Interviewer: The target is a kinase inhibitor from the Parcubacteria group, with this sequence: MQLTSTAFTQGQPIPSTYSCDGRNVNPPLTISDVPTSAQSLALIMDDPDVPAAAGVKVWDHWVVFNLSPTLTSIGENEQPPGVRGKGTRGSLSYGGPCPPDREHRYFFKLYALDAMLDLKEGATKADLESAMSGHVIEQAELMGTYVRK

The starting minibinder is: QERLTEAELERFLASPDMDEYARTLIRLRLERFRSPEDRPTEEEKRAFLEFLQLAQRNARERKRRQ

Designer: All structures and binding effects here are computed estimates, and none has been tested experimentally.

Interviewer: The first round is L25->G in the binder. What happens?

Designer: Predicted affinity falls sharply. L25, on the binder's second helix, rests against the target's A54, V56 and W59. With glycine there, the binder has no reliable placement on the target. Glycine removes the side chain covering this hydrophobic patch and also tends to loosen helices, and either could contribute. Leucine stays.

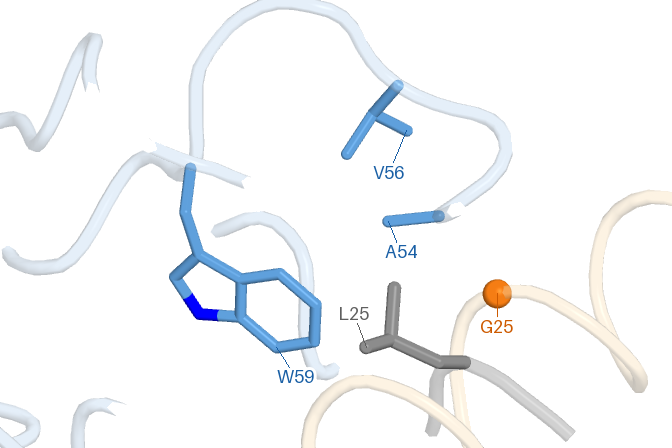
L25->G beside target A54, V56 and W59, with the old side chain gray, the new residue orange and target residues blue. These views use one predicted model apiece and draw its polar contacts as dashes; a bond that most other predictions lack is treated as absent in the text.

Interviewer: What about L54->M, on the third helix?

Designer: It comes out ahead in the prediction and becomes the running best. Both leucine and methionine lie against D101 in a target loop, so the partner is unchanged. The unbranched, flexible methionine may simply settle against that loop more comfortably.

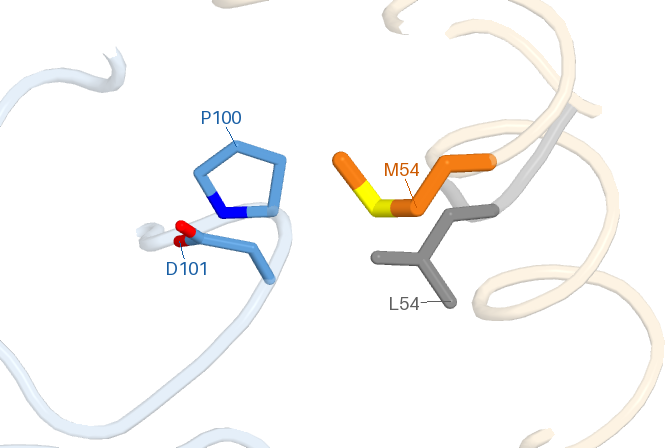
L54->M with target P100 and D101.

Interviewer: With M54 in place, how does R62->P fare?

Designer: It is expected to reduce affinity greatly, so arginine remains. R62, late in the third helix, lies along the target's R148 and K149 despite their shared positive charge. The proline variant yields no dependable complex. Proline lacks both arginine's reach and the backbone hydrogen a helix needs, so it probably disturbs this end of the binder.

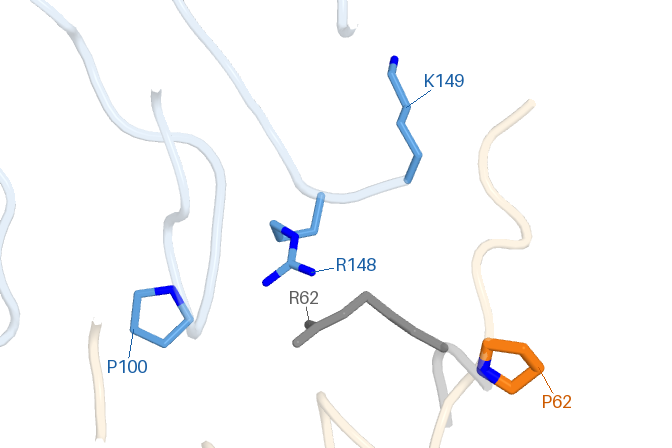
R62->P laid onto the earlier design's pose, near target P100, R148 and K149.

Interviewer: And F48->Q?

Designer: That lands behind the running best in the prediction. F48, also on the third helix, presses on A54 in a target helix, whereas glutamine only grazes A53 and A54. Alanine side chains offer just methyl groups, which likely suit a nonpolar ring better than a polar amide. F48 is kept.

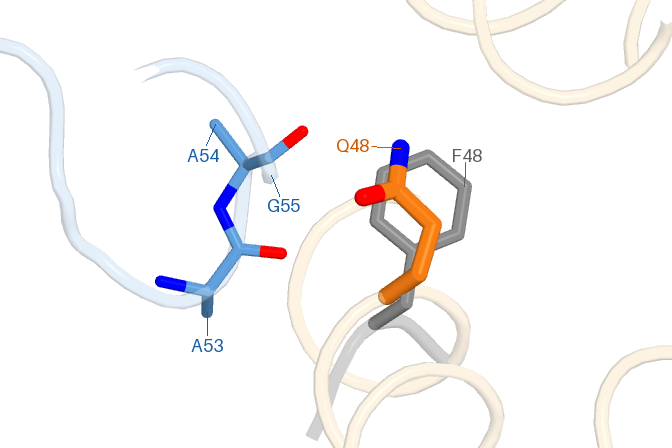
F48->Q next to target A53, A54 and G55.

Interviewer: Next is a pair, E8->V/Y21->N. How does it compare?

Designer: Predicted affinity rises, and both mutations carry forward. Position 8, on the first helix, has no lasting target contact with either residue. On the second helix, Y21 touches the target's W59 and P100, while asparagine keeps only W59. Binder L25 also loses target A54. Those lost contacts don't explain the gain, and neither mutation can be credited alone.

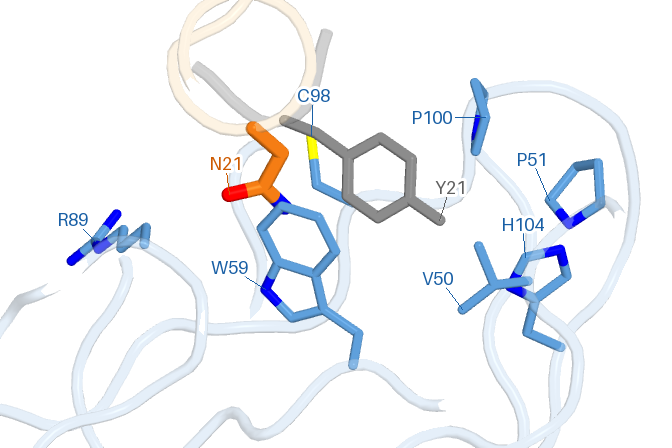
Y21->N among target residues including W59, R89, C98 and P100.

Interviewer: What does R29->Q do on that second helix?

Designer: It comes out far behind in the prediction and is dropped. R29 only brushes the target's A53, A54 and G55, while glutamine hydrogen bonds to the A53 backbone. Binder R32 bonds to that backbone too, and binder E44 and L25 pick up target A53 and A54 respectively. Against that, binder A47 and F51 lose A53, and binder D19 loses target C98. The rearrangement may cost more than the new hydrogen bonds repay.

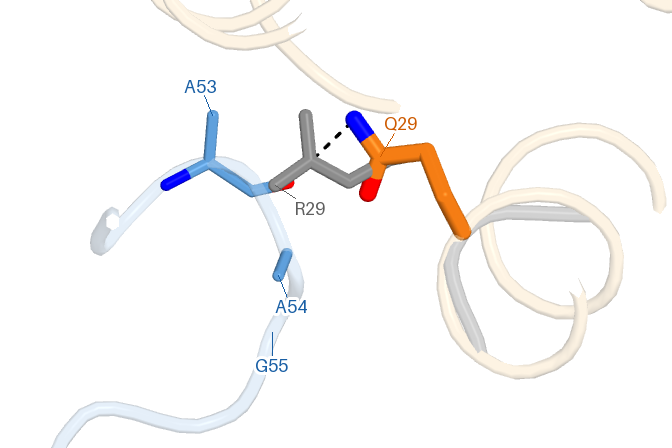
R29->Q near target A53, A54 and G55, with the old binder laid onto the new pose.

Interviewer: How about D19->I/L25->M?

Designer: Expected affinity drops steeply, and neither mutation is kept. In the running best, D19 sits in a binder loop against target C98, and L25 meets target V56 and W59. The variant has no trustworthy bound arrangement. Losing the loop's negative charge could matter, as could lengthening the side chain at 25, but the pair doesn't separate them.

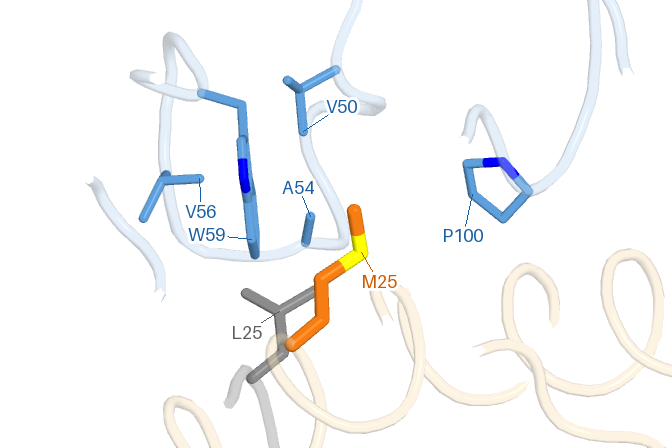
L25->M with target V50, A54, V56, W59 and P100.

Interviewer: Back on the third helix, what comes of F51->T/N58->Y?

Designer: A large loss of predicted affinity, so the running best stands. F51 spreads across the target's P51, A53, A54 and P100, but threonine reaches only P100. N58 hydrogen bonds to the P100 backbone, while tyrosine leans on target R148 instead.

The binder also shifts. Its N21 and R29 form hydrogen bonds to target R89 and the A53 backbone respectively, and its L28 meets target V56, while its D19, L25 and A47 let go of C98, V56 and A53. The ring, the backbone bond or both probably help hold the original orientation.

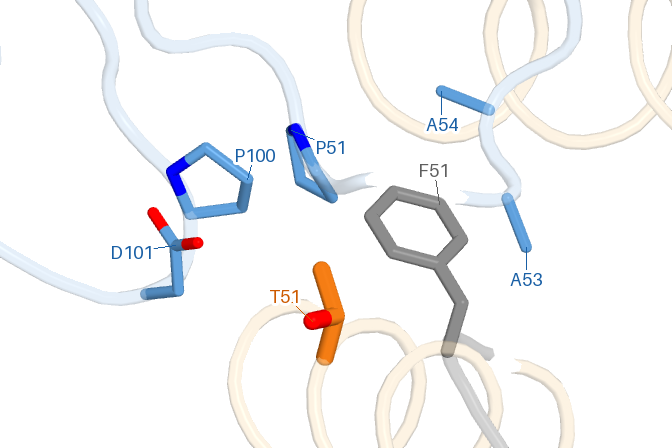
F51->T facing target P51, A53, A54, P100 and D101.

Interviewer: And a single mutation there, N58->T?

Designer: It is expected to weaken binding severely. Threonine hardly reaches target P100, and the backbone hydrogen bond disappears. Binder M54 loses target D101 and binder D19 loses C98, although L25 regains target A54. This suggests that asparagine's amide has a reach and geometry that threonine's hydroxyl cannot match. N58 remains.

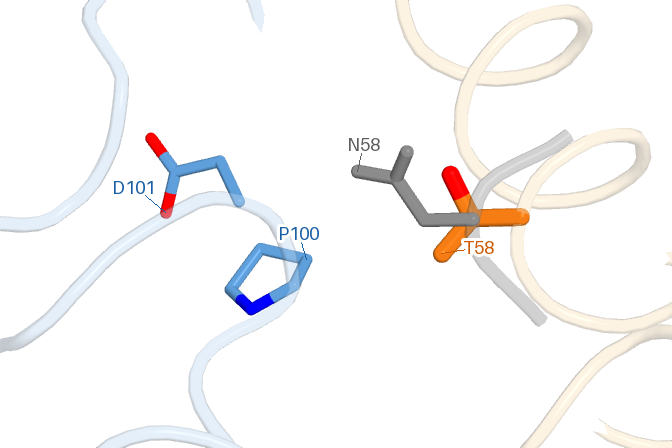
N58->T beside target P100 and D101.

Interviewer: Where does A55->L/R62->Y land?

Designer: About level in the prediction, so the running best is unchanged. On the third helix, A55 just skims target P100, and leucine makes fuller contact. Tyrosine at 62 gives up the like-charge pairing with target R148 and hydrogen bonds to the target's D21. Binder L25 gains target A54, but binder D19, T24 and A47 lose C98, R89 and A53 respectively. The gains and losses may cancel.

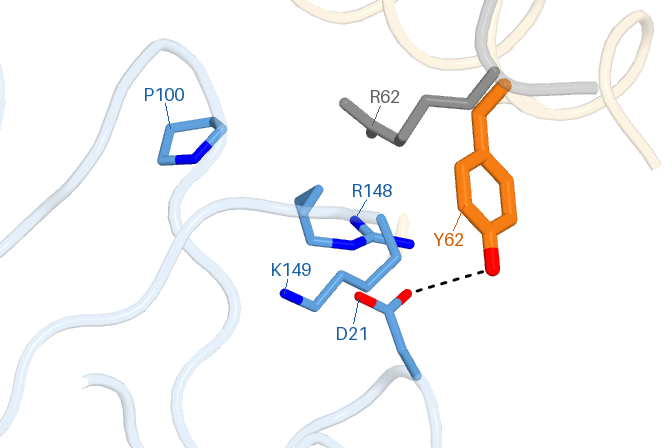
R62->Y with target D21, P100, R148 and K149.

Interviewer: What happens with F48->M/F51->A?

Designer: Predicted affinity falls a long way, and both phenylalanines stay. Between them they cover the target's P51, A53, A54 and P100, and without them no convincing binding position emerges. Alanines and prolines form a nonpolar surface that broad rings plausibly cover well, though each mutation's share of the loss is unknown.

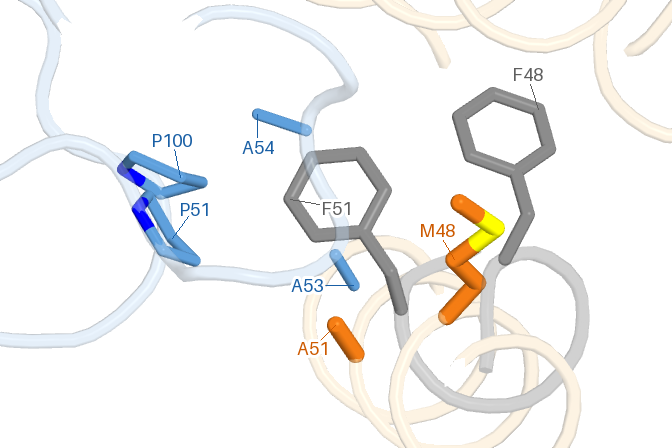
F48->M/F51->A against target P51, A53, A54 and P100.

Interviewer: Position 25 comes up again, with L25->V. What is the result?

Designer: It is expected to enhance affinity, and valine joins the running best. Leucine touches target V56 and W59, and valine only W59. Binder D19 also loses target C98, and binder A47 and F51 lose A53, so the contacts don't account for the improvement. Taken with the glycine result, it suggests that this position prefers a compact hydrophobic side chain.

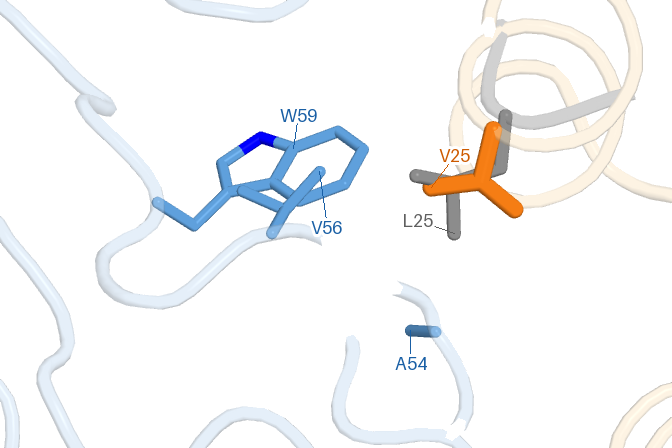
L25->V near target A54, V56 and W59.

Interviewer: And next door, T24->V?

Designer: Predicted affinity is essentially unchanged, and threonine is retained. In this comparison T24 rests on target W59. Valine keeps that contact and also touches target R89, which forms a salt bridge with binder E20. Threonine and valine are similarly shaped, so shape may matter more here than the hydroxyl.

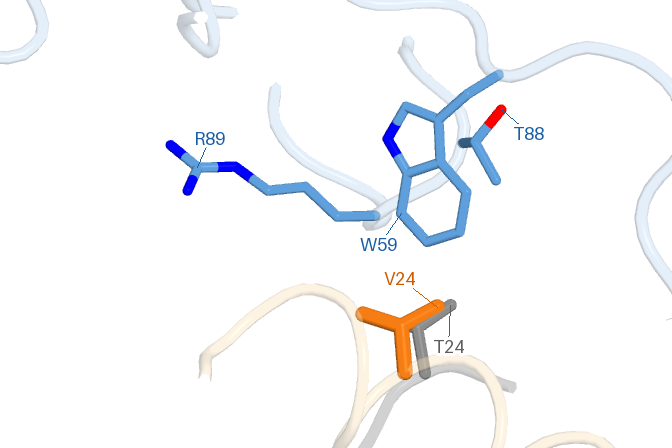
T24->V alongside target W59, T88 and R89.

Interviewer: How does N21->E do?

Designer: It comes out behind in the prediction, leaving N21 in place. Asparagine contacts target W59, while glutamate contacts both W59 and C98, and binder D19 regains C98 too. The added contacts don't explain a loss. One possibility is the cost of partly shielding a charged carboxylate from water.

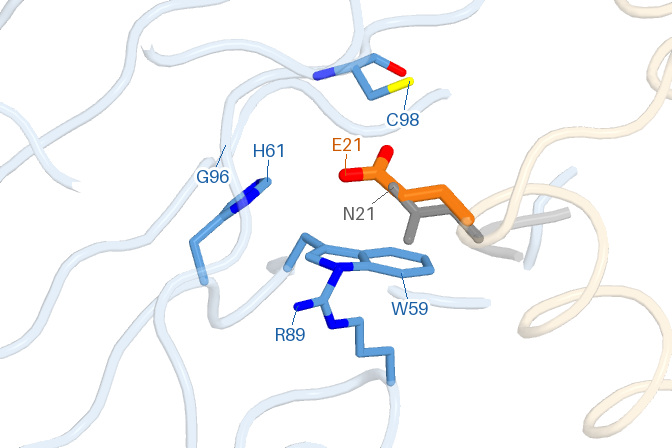
N21->E amid target W59, H61, R89, G96 and C98.

Interviewer: What about A22->M/R29->M, both on the second helix?

Designer: Predicted affinity rises, making this the running best. A22 has no consistent target contact, but methionine reaches target P100. At 29, arginine's glancing contact with target A53, A54 and G55 gives way to a methionine with no steady partner. Binder D19, F51 and R62 also gain target C98, A53 and K149 respectively. New nonpolar contact with the proline is a plausible contributor, but removing the arginine could matter as well.

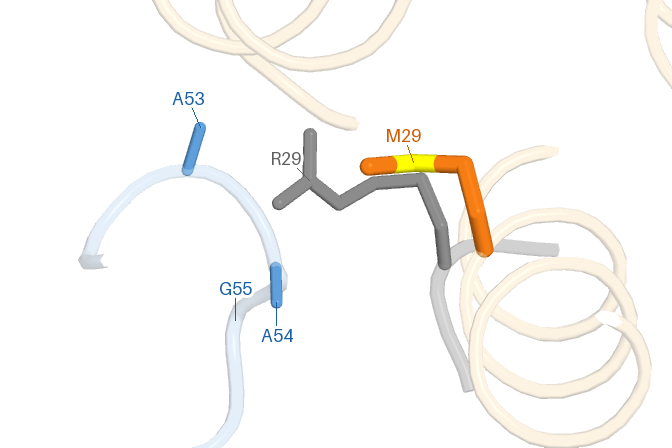
R29->M by target A53, A54 and G55.

Interviewer: From there, what does F48->M/R62->A give?

Designer: A design far behind in the prediction, which is set aside. F48 normally sits on target A54, and R62 along target R148 and K149. With both replaced, the binder cannot be placed with any certainty. Weakening two well-separated supports of the third helix may be too much at once.

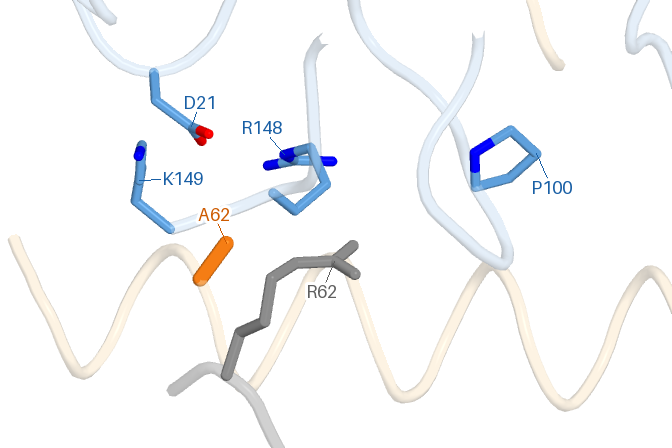
R62->A with target D21, P100, R148 and K149.

Interviewer: And L28->P/M54->A?

Designer: Modeled affinity falls heavily, so neither carries forward. L28 lightly touches target V56, and proline lightly touches target A54. Alanine at binder position 54 still meets target D101. Binder M29 and E44 gain target A53, and F51 gains D101, but binder D19 loses both C98 and its salt bridge to target R148, and T24 loses target R89. A proline within the second helix is a likely culprit, although the shorter side chain at 54 may contribute.

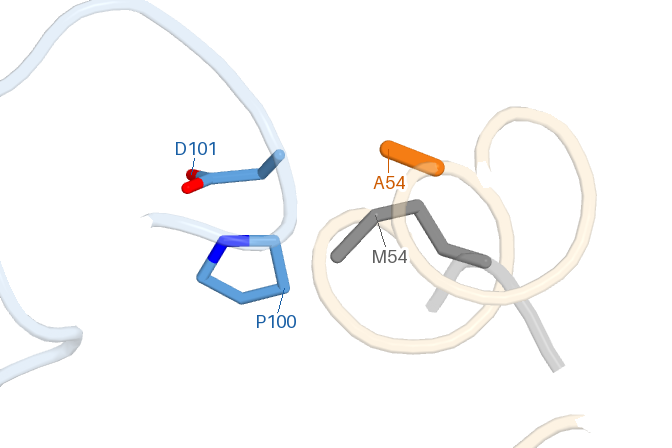
M54->A near target P100 and D101.

Interviewer: How does M54->F compare on its own?

Designer: It is expected to reduce affinity, and methionine stays. Phenylalanine lies against target D101 just as methionine and leucine do. Since methionine leads both in the predictions, flexibility seems more useful than bulk beside this loop.

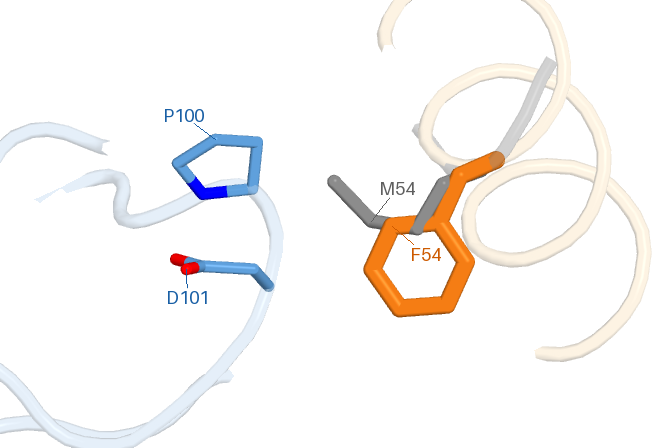
M54->F beside target P100 and D101.

Interviewer: What happens with V25->L/R62->D?

Designer: Predicted affinity drops sharply, and the running best holds. Leucine extends from target W59 to A54 and V56, and aspartate turns the like-charge pairing with target R148 into a salt bridge. However, binder D19 loses its own bridge to R148 and its contact with C98, and binder M22 leaves target P100. The new aspartate may compete with D19 for that arginine. Leucine already trails valine in the earlier prediction, so the aspartate cannot take all the blame.

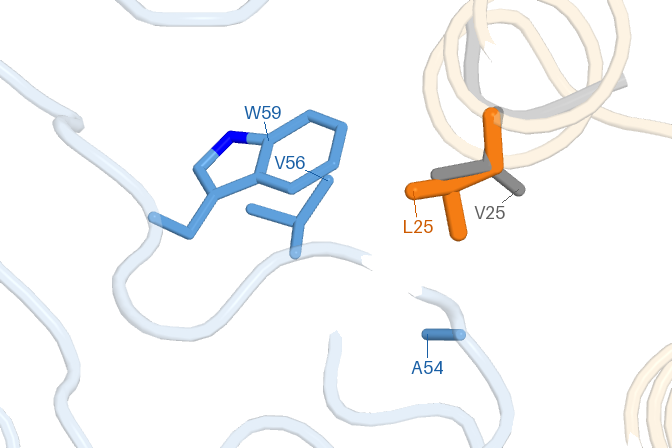
V25->L with target A54, V56 and W59.

Interviewer: Which design is best overall?

Designer: The one carrying E8->V/Y21->N/A22->M/L25->V/R29->M/L54->M. Its predicted affinity is far above the starting design's, and its interface is modeled with confidence. Its sequence is: QERLTEAVLERFLASPDMDENMRTVIRLMLERFRSPEDRPTEEEKRAFLEFLQMAQRNARERKRRQ

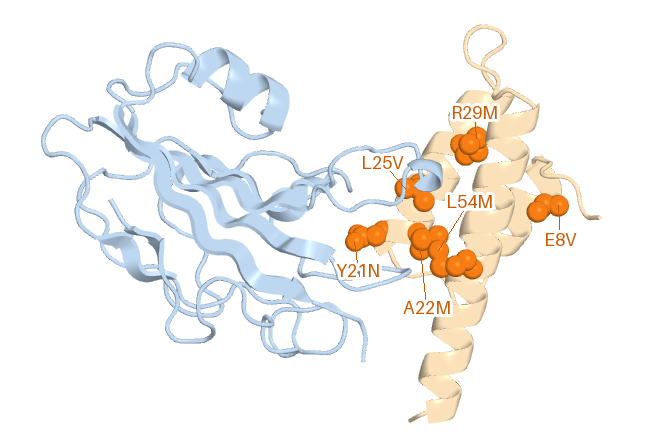
The whole final complex, with the target pale blue, the binder pale orange and side chains that differ from the start as orange spheres.

Interviewer: So what does this target want from a binder?

Designer: On the third helix, the predictions favor phenylalanines at 48 and 51 over the target's alanines and prolines, flexible methionine at 54 against target D101, and asparagine at 58 bonded to the target's P100 backbone. On the second helix, they favor compact, uncharged residues around target W59: asparagine at 21, threonine or valine at 24, and valine at 25. Methionines at 22 and 29 are favored as a pair, with 22 reaching P100. The best design also keeps binder D19 paired with target R148, and binder R62 along R148 and K149, though tyrosine at 62 is tolerated together with leucine at 55.

The predictions disfavor proline or glycine at the helical positions tried, glutamine at 29 or 48, glutamate at 21, phenylalanine at 54 and threonine at 58. They also caution against a new hydrogen bond or salt bridge that comes at the expense of the existing interface.